The binder covers a surface made of an exposed strand, the loop that follows it and one face of a helix. This surface belongs to a META domain-containing protein from Roseobacteraceae, and the binder, an 84-residue minibinder, meets it with a strand and two helices.

Target sequence: MTQTLIAAALSAFASLSATLSGAQDTETHWKLQSIDGQVFEARATLTFPTPAQIAGSTPCNRFFGVQTEPLPGFGAARMGVTQRMCPQFREEAAFLAALREMTISEFDGNRLVLRNEDGREMVFVAVN

Starting binder: SDEDNNVVFTVIDDDGDAEGLTRNSTIRDVIEALARDWRKQGVKDEERVREVAEFRARDVLGALGIPIEDEEEFKRLVREILAQ

Every structure and every effect on binding here is a computer prediction, with nothing measured. Changes are always in the binder, and each mutant is built on and compared with the reference, the best design so far.

Problem: Binder T10 pairs its backbone with target M79 and V81 and touches G80, while D59, in the second helix, forms a salt bridge with target R100. What does T10->V/D59->V do?

Solution: Predicted affinity holds level, so the start remains the reference. The strand pairing survives and extends to target Q83, and V59 meets target A93, perhaps offsetting the lost bridge.

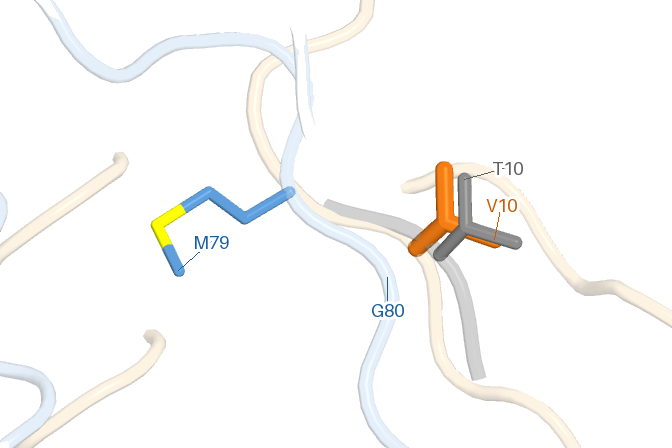
T10->V beside target M79 and G80, with the old side chain gray, the new one orange and target residues blue. These views use one predicted model apiece and draw its polar contacts as dashes; the discussion ignores those that don't recur across predictions.

Problem: In the binder's first helix, W38 lies against target M85 and hydrogen-bonds to the Q83 backbone. How does W38->F fare?

Solution: Predicted affinity rises, making this the reference. F38 gives up the hydrogen bond but keeps M85, which binder R48 now also touches. The smaller ring may fit better around the methionine.

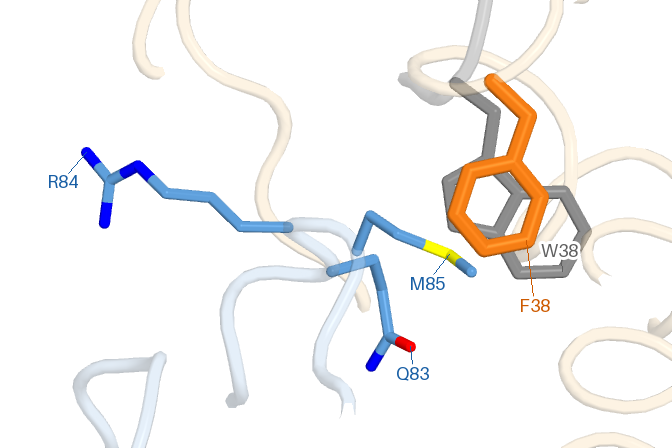
W38->F with target Q83, R84 and M85.

Problem: Binder loop residue N6 grazes target R78. In the second helix, R56 hydrogen-bonds to target Q83 and R84 and pairs with E92. What follows from N6->S/R56->E?

Solution: Predicted affinity falls sharply, and the binder cannot be placed reliably. Repulsion between E56 and target E92 is plausible, though neither change is tested alone.

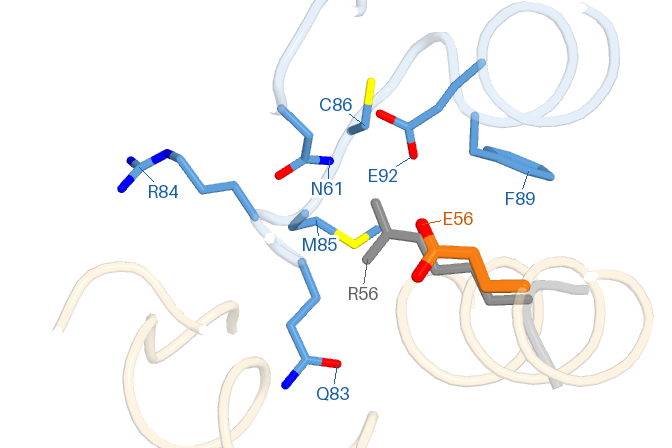
R56->E near target Q83, R84, F89 and E92.

Problem: E51, in the binder's second helix, touches target F89 and makes a salt bridge with R90. What about E51->F?

Solution: The mutant's predicted affinity falls. F51 touches both residues, but a bulky, rigid ring may sit poorly there.

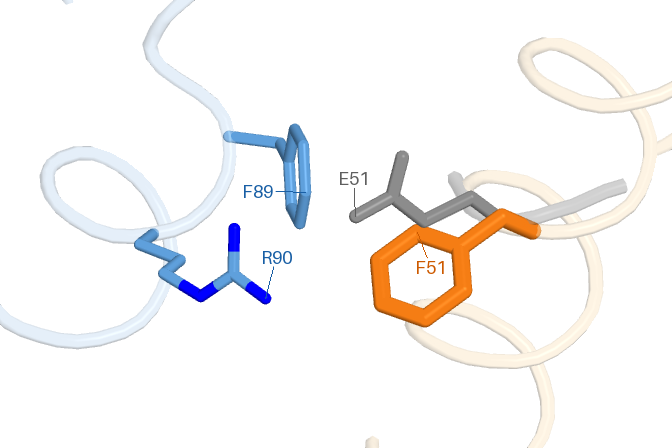
E51->F beside target F89 and R90.

Problem: Next door, binder V52 nestles against target M85 and F89. What happens with V52->Y?

Solution: There is a large fall in predicted affinity, and no dependable arrangement of the complex emerges. Tyrosine is probably too big for this hydrophobic space.

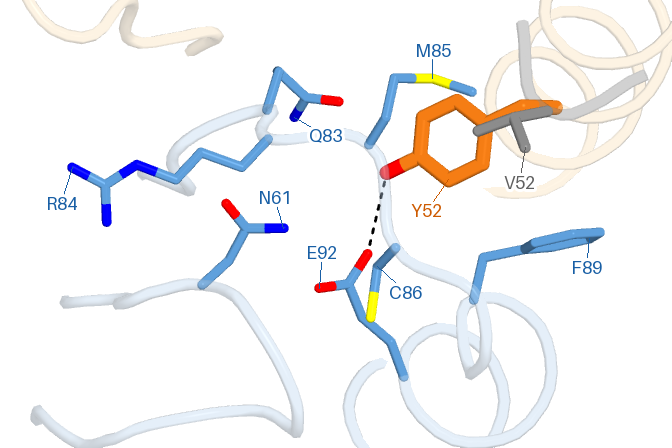
V52->Y among target M85, C86, F89 and E92.

Problem: Binder N6 only brushes target R78, as does first-helix D37 with target Q83. Where does N6->E/D37->L lead?

Solution: Predicted affinity rises greatly, and both changes enter the reference. E6 forms a salt bridge with R78, L37 rests on Q83, and binder I12 and Q41 gain hydrogen bonds to the Q83 backbone. Charge pairing, closer packing or both could be responsible.

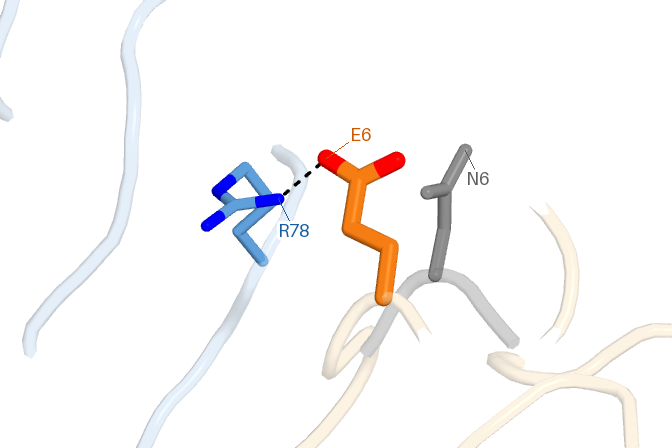
N6->E beside target R78.

Problem: Binder V11, on the strand, and L37 both lie against target Q83. What does V11->N/L37->N bring?

Solution: Predicted affinity falls steeply. Both asparagines still touch Q83, and N11 even hydrogen-bonds to it, while binder D14 loses target R84. One new bond may not repay the cost of stripping water from two amides.

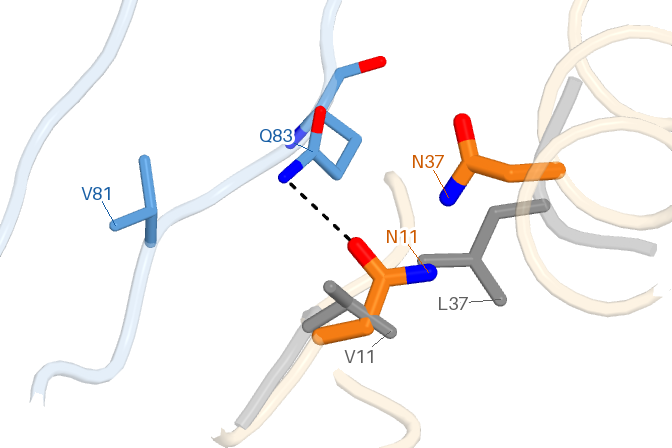
V11->N/L37->N with target V81 and Q83.

Problem: L34, in the binder's first helix, also leans on target Q83. How does L34->N compare?

Solution: It causes a large fall in predicted affinity. N34 scarcely reaches Q83, and binder Q41 loses its hydrogen bond there. Leucine probably supports both the interface and the helix's position.

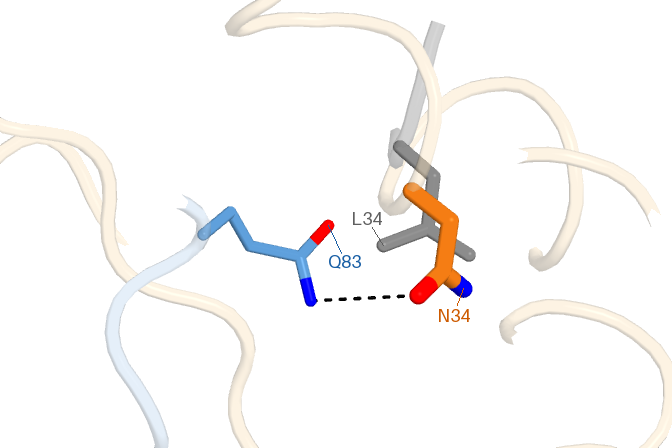
L34->N beside target Q83.

Problem: R48, in the binder's second helix, touches target F89. What is the effect of R48->I?

Solution: Predicted affinity is about the same, and the reference stands. I48 makes no lasting target contact, suggesting that the arginine contributes little.

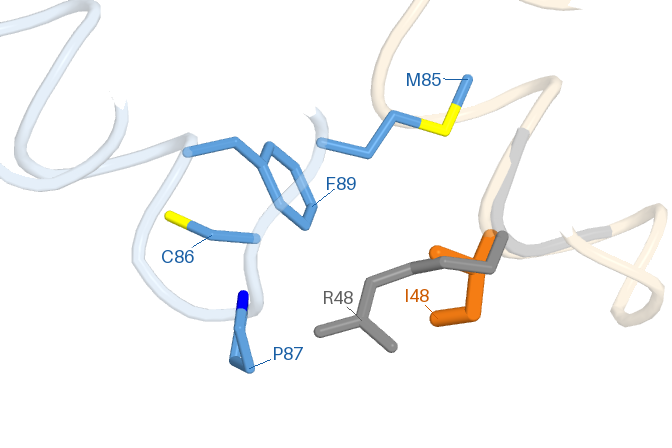
R48->I near target M85, C86, P87 and F89.

Problem: Binder R48 therefore still sits against target F89. What if the change is R48->F?

Solution: Now predicted affinity rises, and the reference takes F48. The ring spans target M85, C86, P87 and F89, and its broad face seems to cover a nonpolar patch that isoleucine misses.

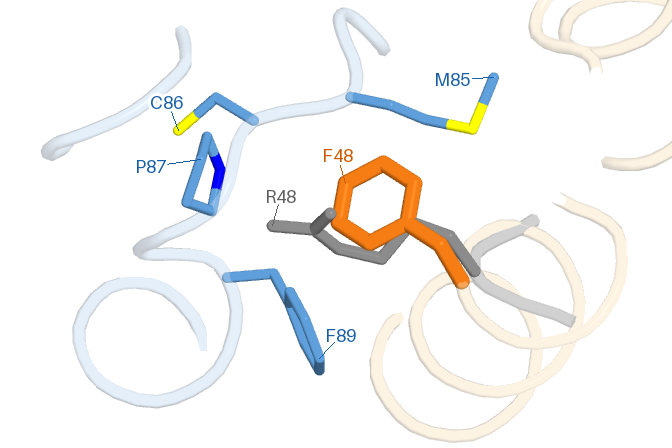
R48->F near target M85, C86, P87 and F89.

Problem: On the binder's strand, V8 shares a backbone hydrogen bond with target M79. Does V8->S matter?

Solution: Predicted affinity hardly moves, so V8 stays. S8 only skims target R78 and M79, which suggests that this end of the strand tolerates loosening.

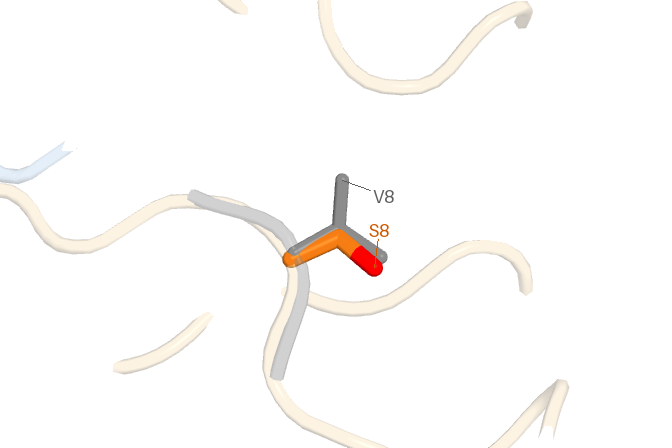
V8->S, with no target residue near enough to draw.

Problem: Binder strand residue F9 covers target M79 and V81, and L34 meets target Q83. What comes of F9->I/L34->Y?

Solution: Predicted affinity falls a long way. I9 keeps only a faint contact with M79, while Y34 still touches Q83. Lost hydrophobic cover or crowding by tyrosine could each explain it.

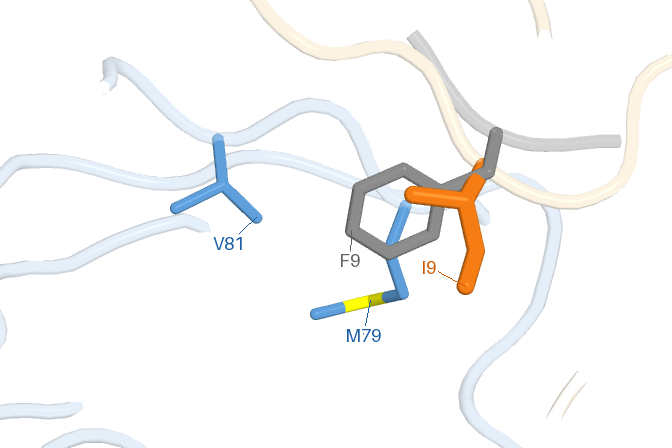
F9->I with target M79 and V81.

Problem: Binder V11 rests against target Q83. How does V11->I turn out?

Solution: With predicted affinity essentially unchanged, the reference keeps V11. I11 makes the same contact, so a similar branched, nonpolar side chain apparently serves equally.

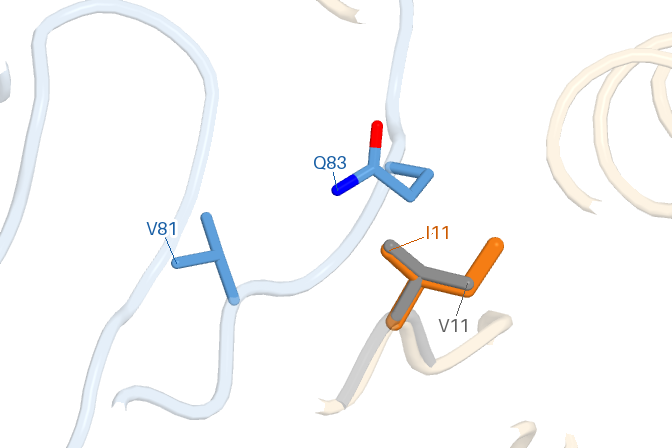
V11->I beside target V81 and Q83.

Problem: Binder L37 touches target Q83, while D59 touches target L96 and holds R100 by a salt bridge and a hydrogen bond. What does L37->R/D59->V do?

Solution: Predicted affinity rises, and both changes are carried forward. R37 still lies on Q83, perhaps through its long hydrocarbon stem, and V59 trades R100 for nonpolar contact with target A93 and L96. Valine here brings no gain in the first mutant, so it cannot simply take the credit.

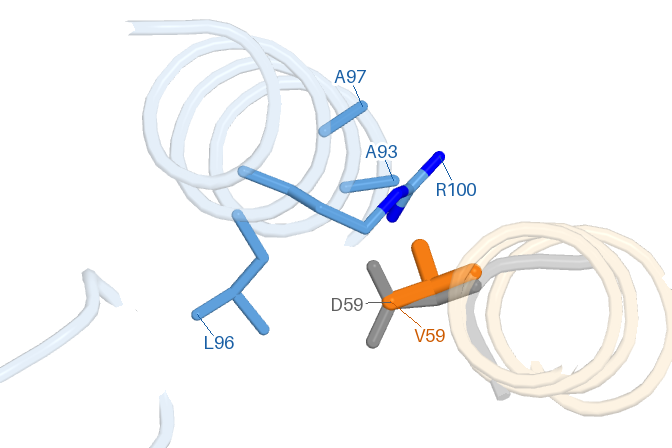
D59->V with target A93, L96, A97 and R100.

Problem: Binder T10 still pairs with the backbone of target M79 and V81. What about T10->V alone?

Solution: Predicted affinity stays level, and T10 remains. Valine keeps both hydrogen bonds, presumably because they need only the main chain.

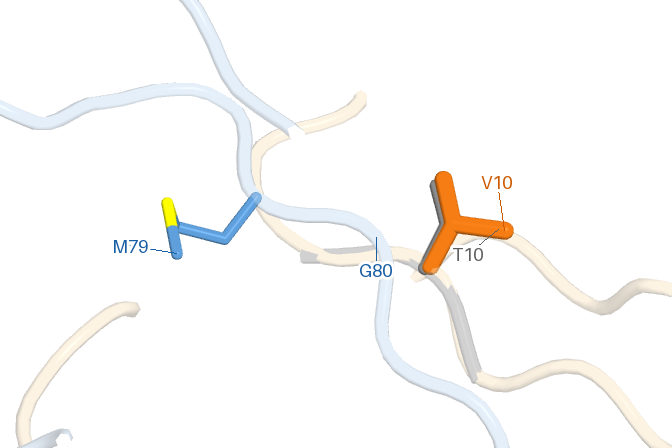
T10->V beside target M79 and G80.

Problem: Binder E51 retains its contact with target F89 and its salt bridge to R90. How does E51->M fare?

Solution: No real shift in predicted affinity appears, and the reference keeps E51. M51 touches F89 without the bridge, so phenylalanine's earlier penalty more likely reflects shape than lost charge.

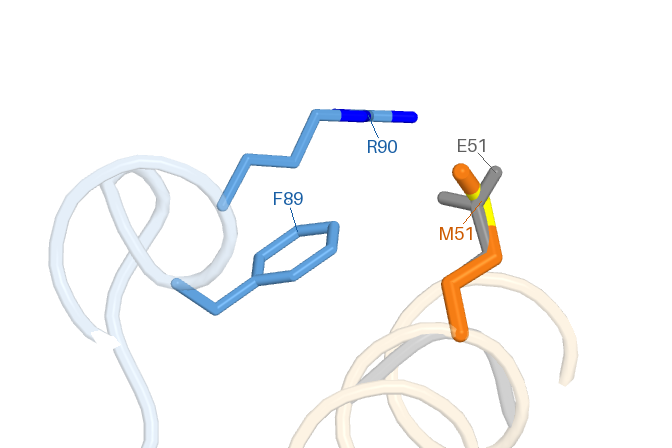
E51->M beside target F89 and R90.

Problem: Binder R56 has its polar network with target Q83, R84 and E92. What follows from R56->I?

Solution: Predicted affinity is roughly steady, leaving the reference as it is. I56 only grazes target Q83, F89, E92 and A93. The contacts do not explain why losing the network costs so little.

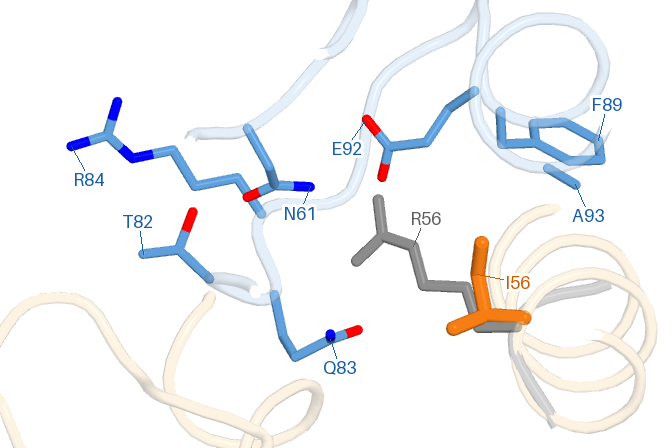
R56->I among target Q83, R84, F89, E92 and A93.

Problem: Binder F38 sits on target M85, and A63, in the second helix, just reaches target R100. What happens with F38->Y/A63->D?

Solution: Predicted affinity falls. Y38 keeps M85 and D63 gains a salt bridge to R100, but binder V59 loses target A93 and L96. Burying the hydroxyl may be costly, or the bridge may pull the helix aside.

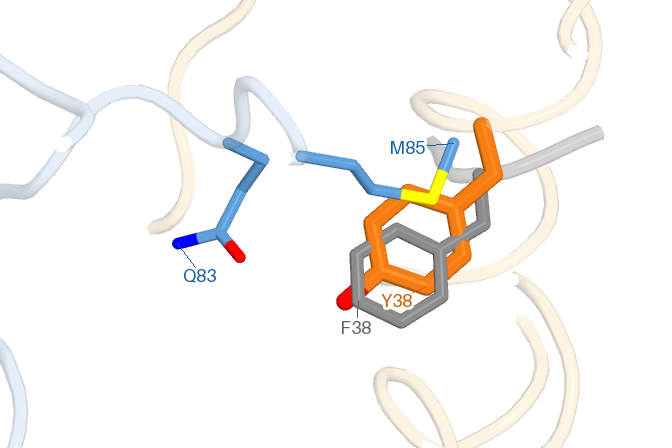
F38->Y with target Q83 and M85.

Problem: Binder V52 contacts target M85 and F89, and V59 contacts target A93 and L96. Where does V52->I/V59->W lead?

Solution: The result is a fall in predicted affinity. I52 keeps its partners and W59 reaches target M79, L96, A97 and R100, yet binder F48 loses M85 and binder F55 loses A93. Either larger side chain could be displacing its neighbours.

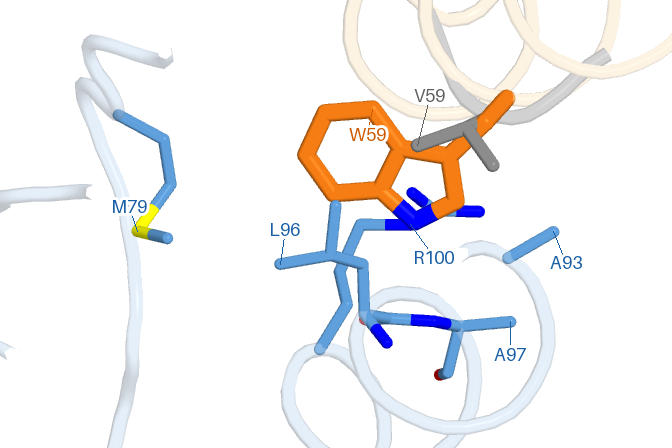
V59->W among target M79, A93, L96, A97 and R100.

The best design is the L37->R/D59->V mutant, which differs from the start by N6->E/D37->R/W38->F/R48->F/D59->V. Its predicted affinity is far higher than the start's, and its interface is modelled with confidence.

Final binder: SDEDNEVVFTVIDDDGDAEGLTRNSTIRDVIEALARRFRKQGVKDEEFVREVAEFRARVVLGALGIPIEDEEEFKRLVREILAQ

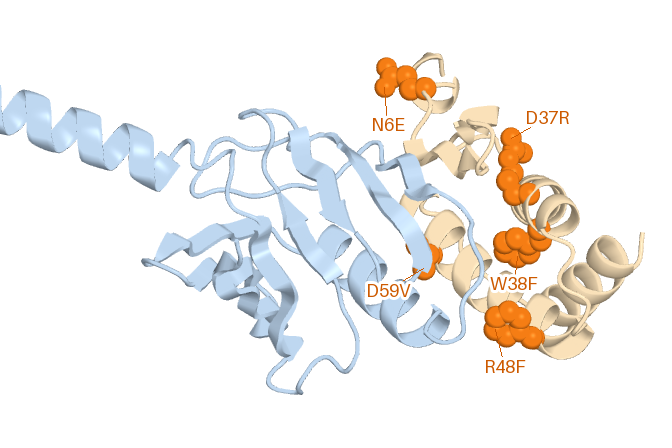
The final complex, with the target pale blue, the binder pale orange and side chains that differ from the start as orange spheres.

What, then, does this target want? The predictions favor a binder strand, positions 8 to 12, that pairs with the backbone of target M79, V81 and Q83, with F9 covering the first two. Around target Q83 they favor leucine at binder position 34, valine or isoleucine at 11 and a longer side chain such as leucine or arginine at 37, though 37 is only ever changed alongside another position. Over target M85 and F89 they favor phenylalanine at binder positions 38 and 48, the two gains traced to single changes, beside a compact V52. Valine at 59 suits target A93 and L96. Binder E6 arrives with a large joint gain but has no steady contact in the final complex.

The predictions disfavor asparagines around target Q83, aromatic rings at binder positions 51 and 52, and possibly an acid at 56. The salt bridges from 51 and 56 can each go at little computed cost, and extra contacts elsewhere do not ensure higher predicted affinity when existing nonpolar packing is lost.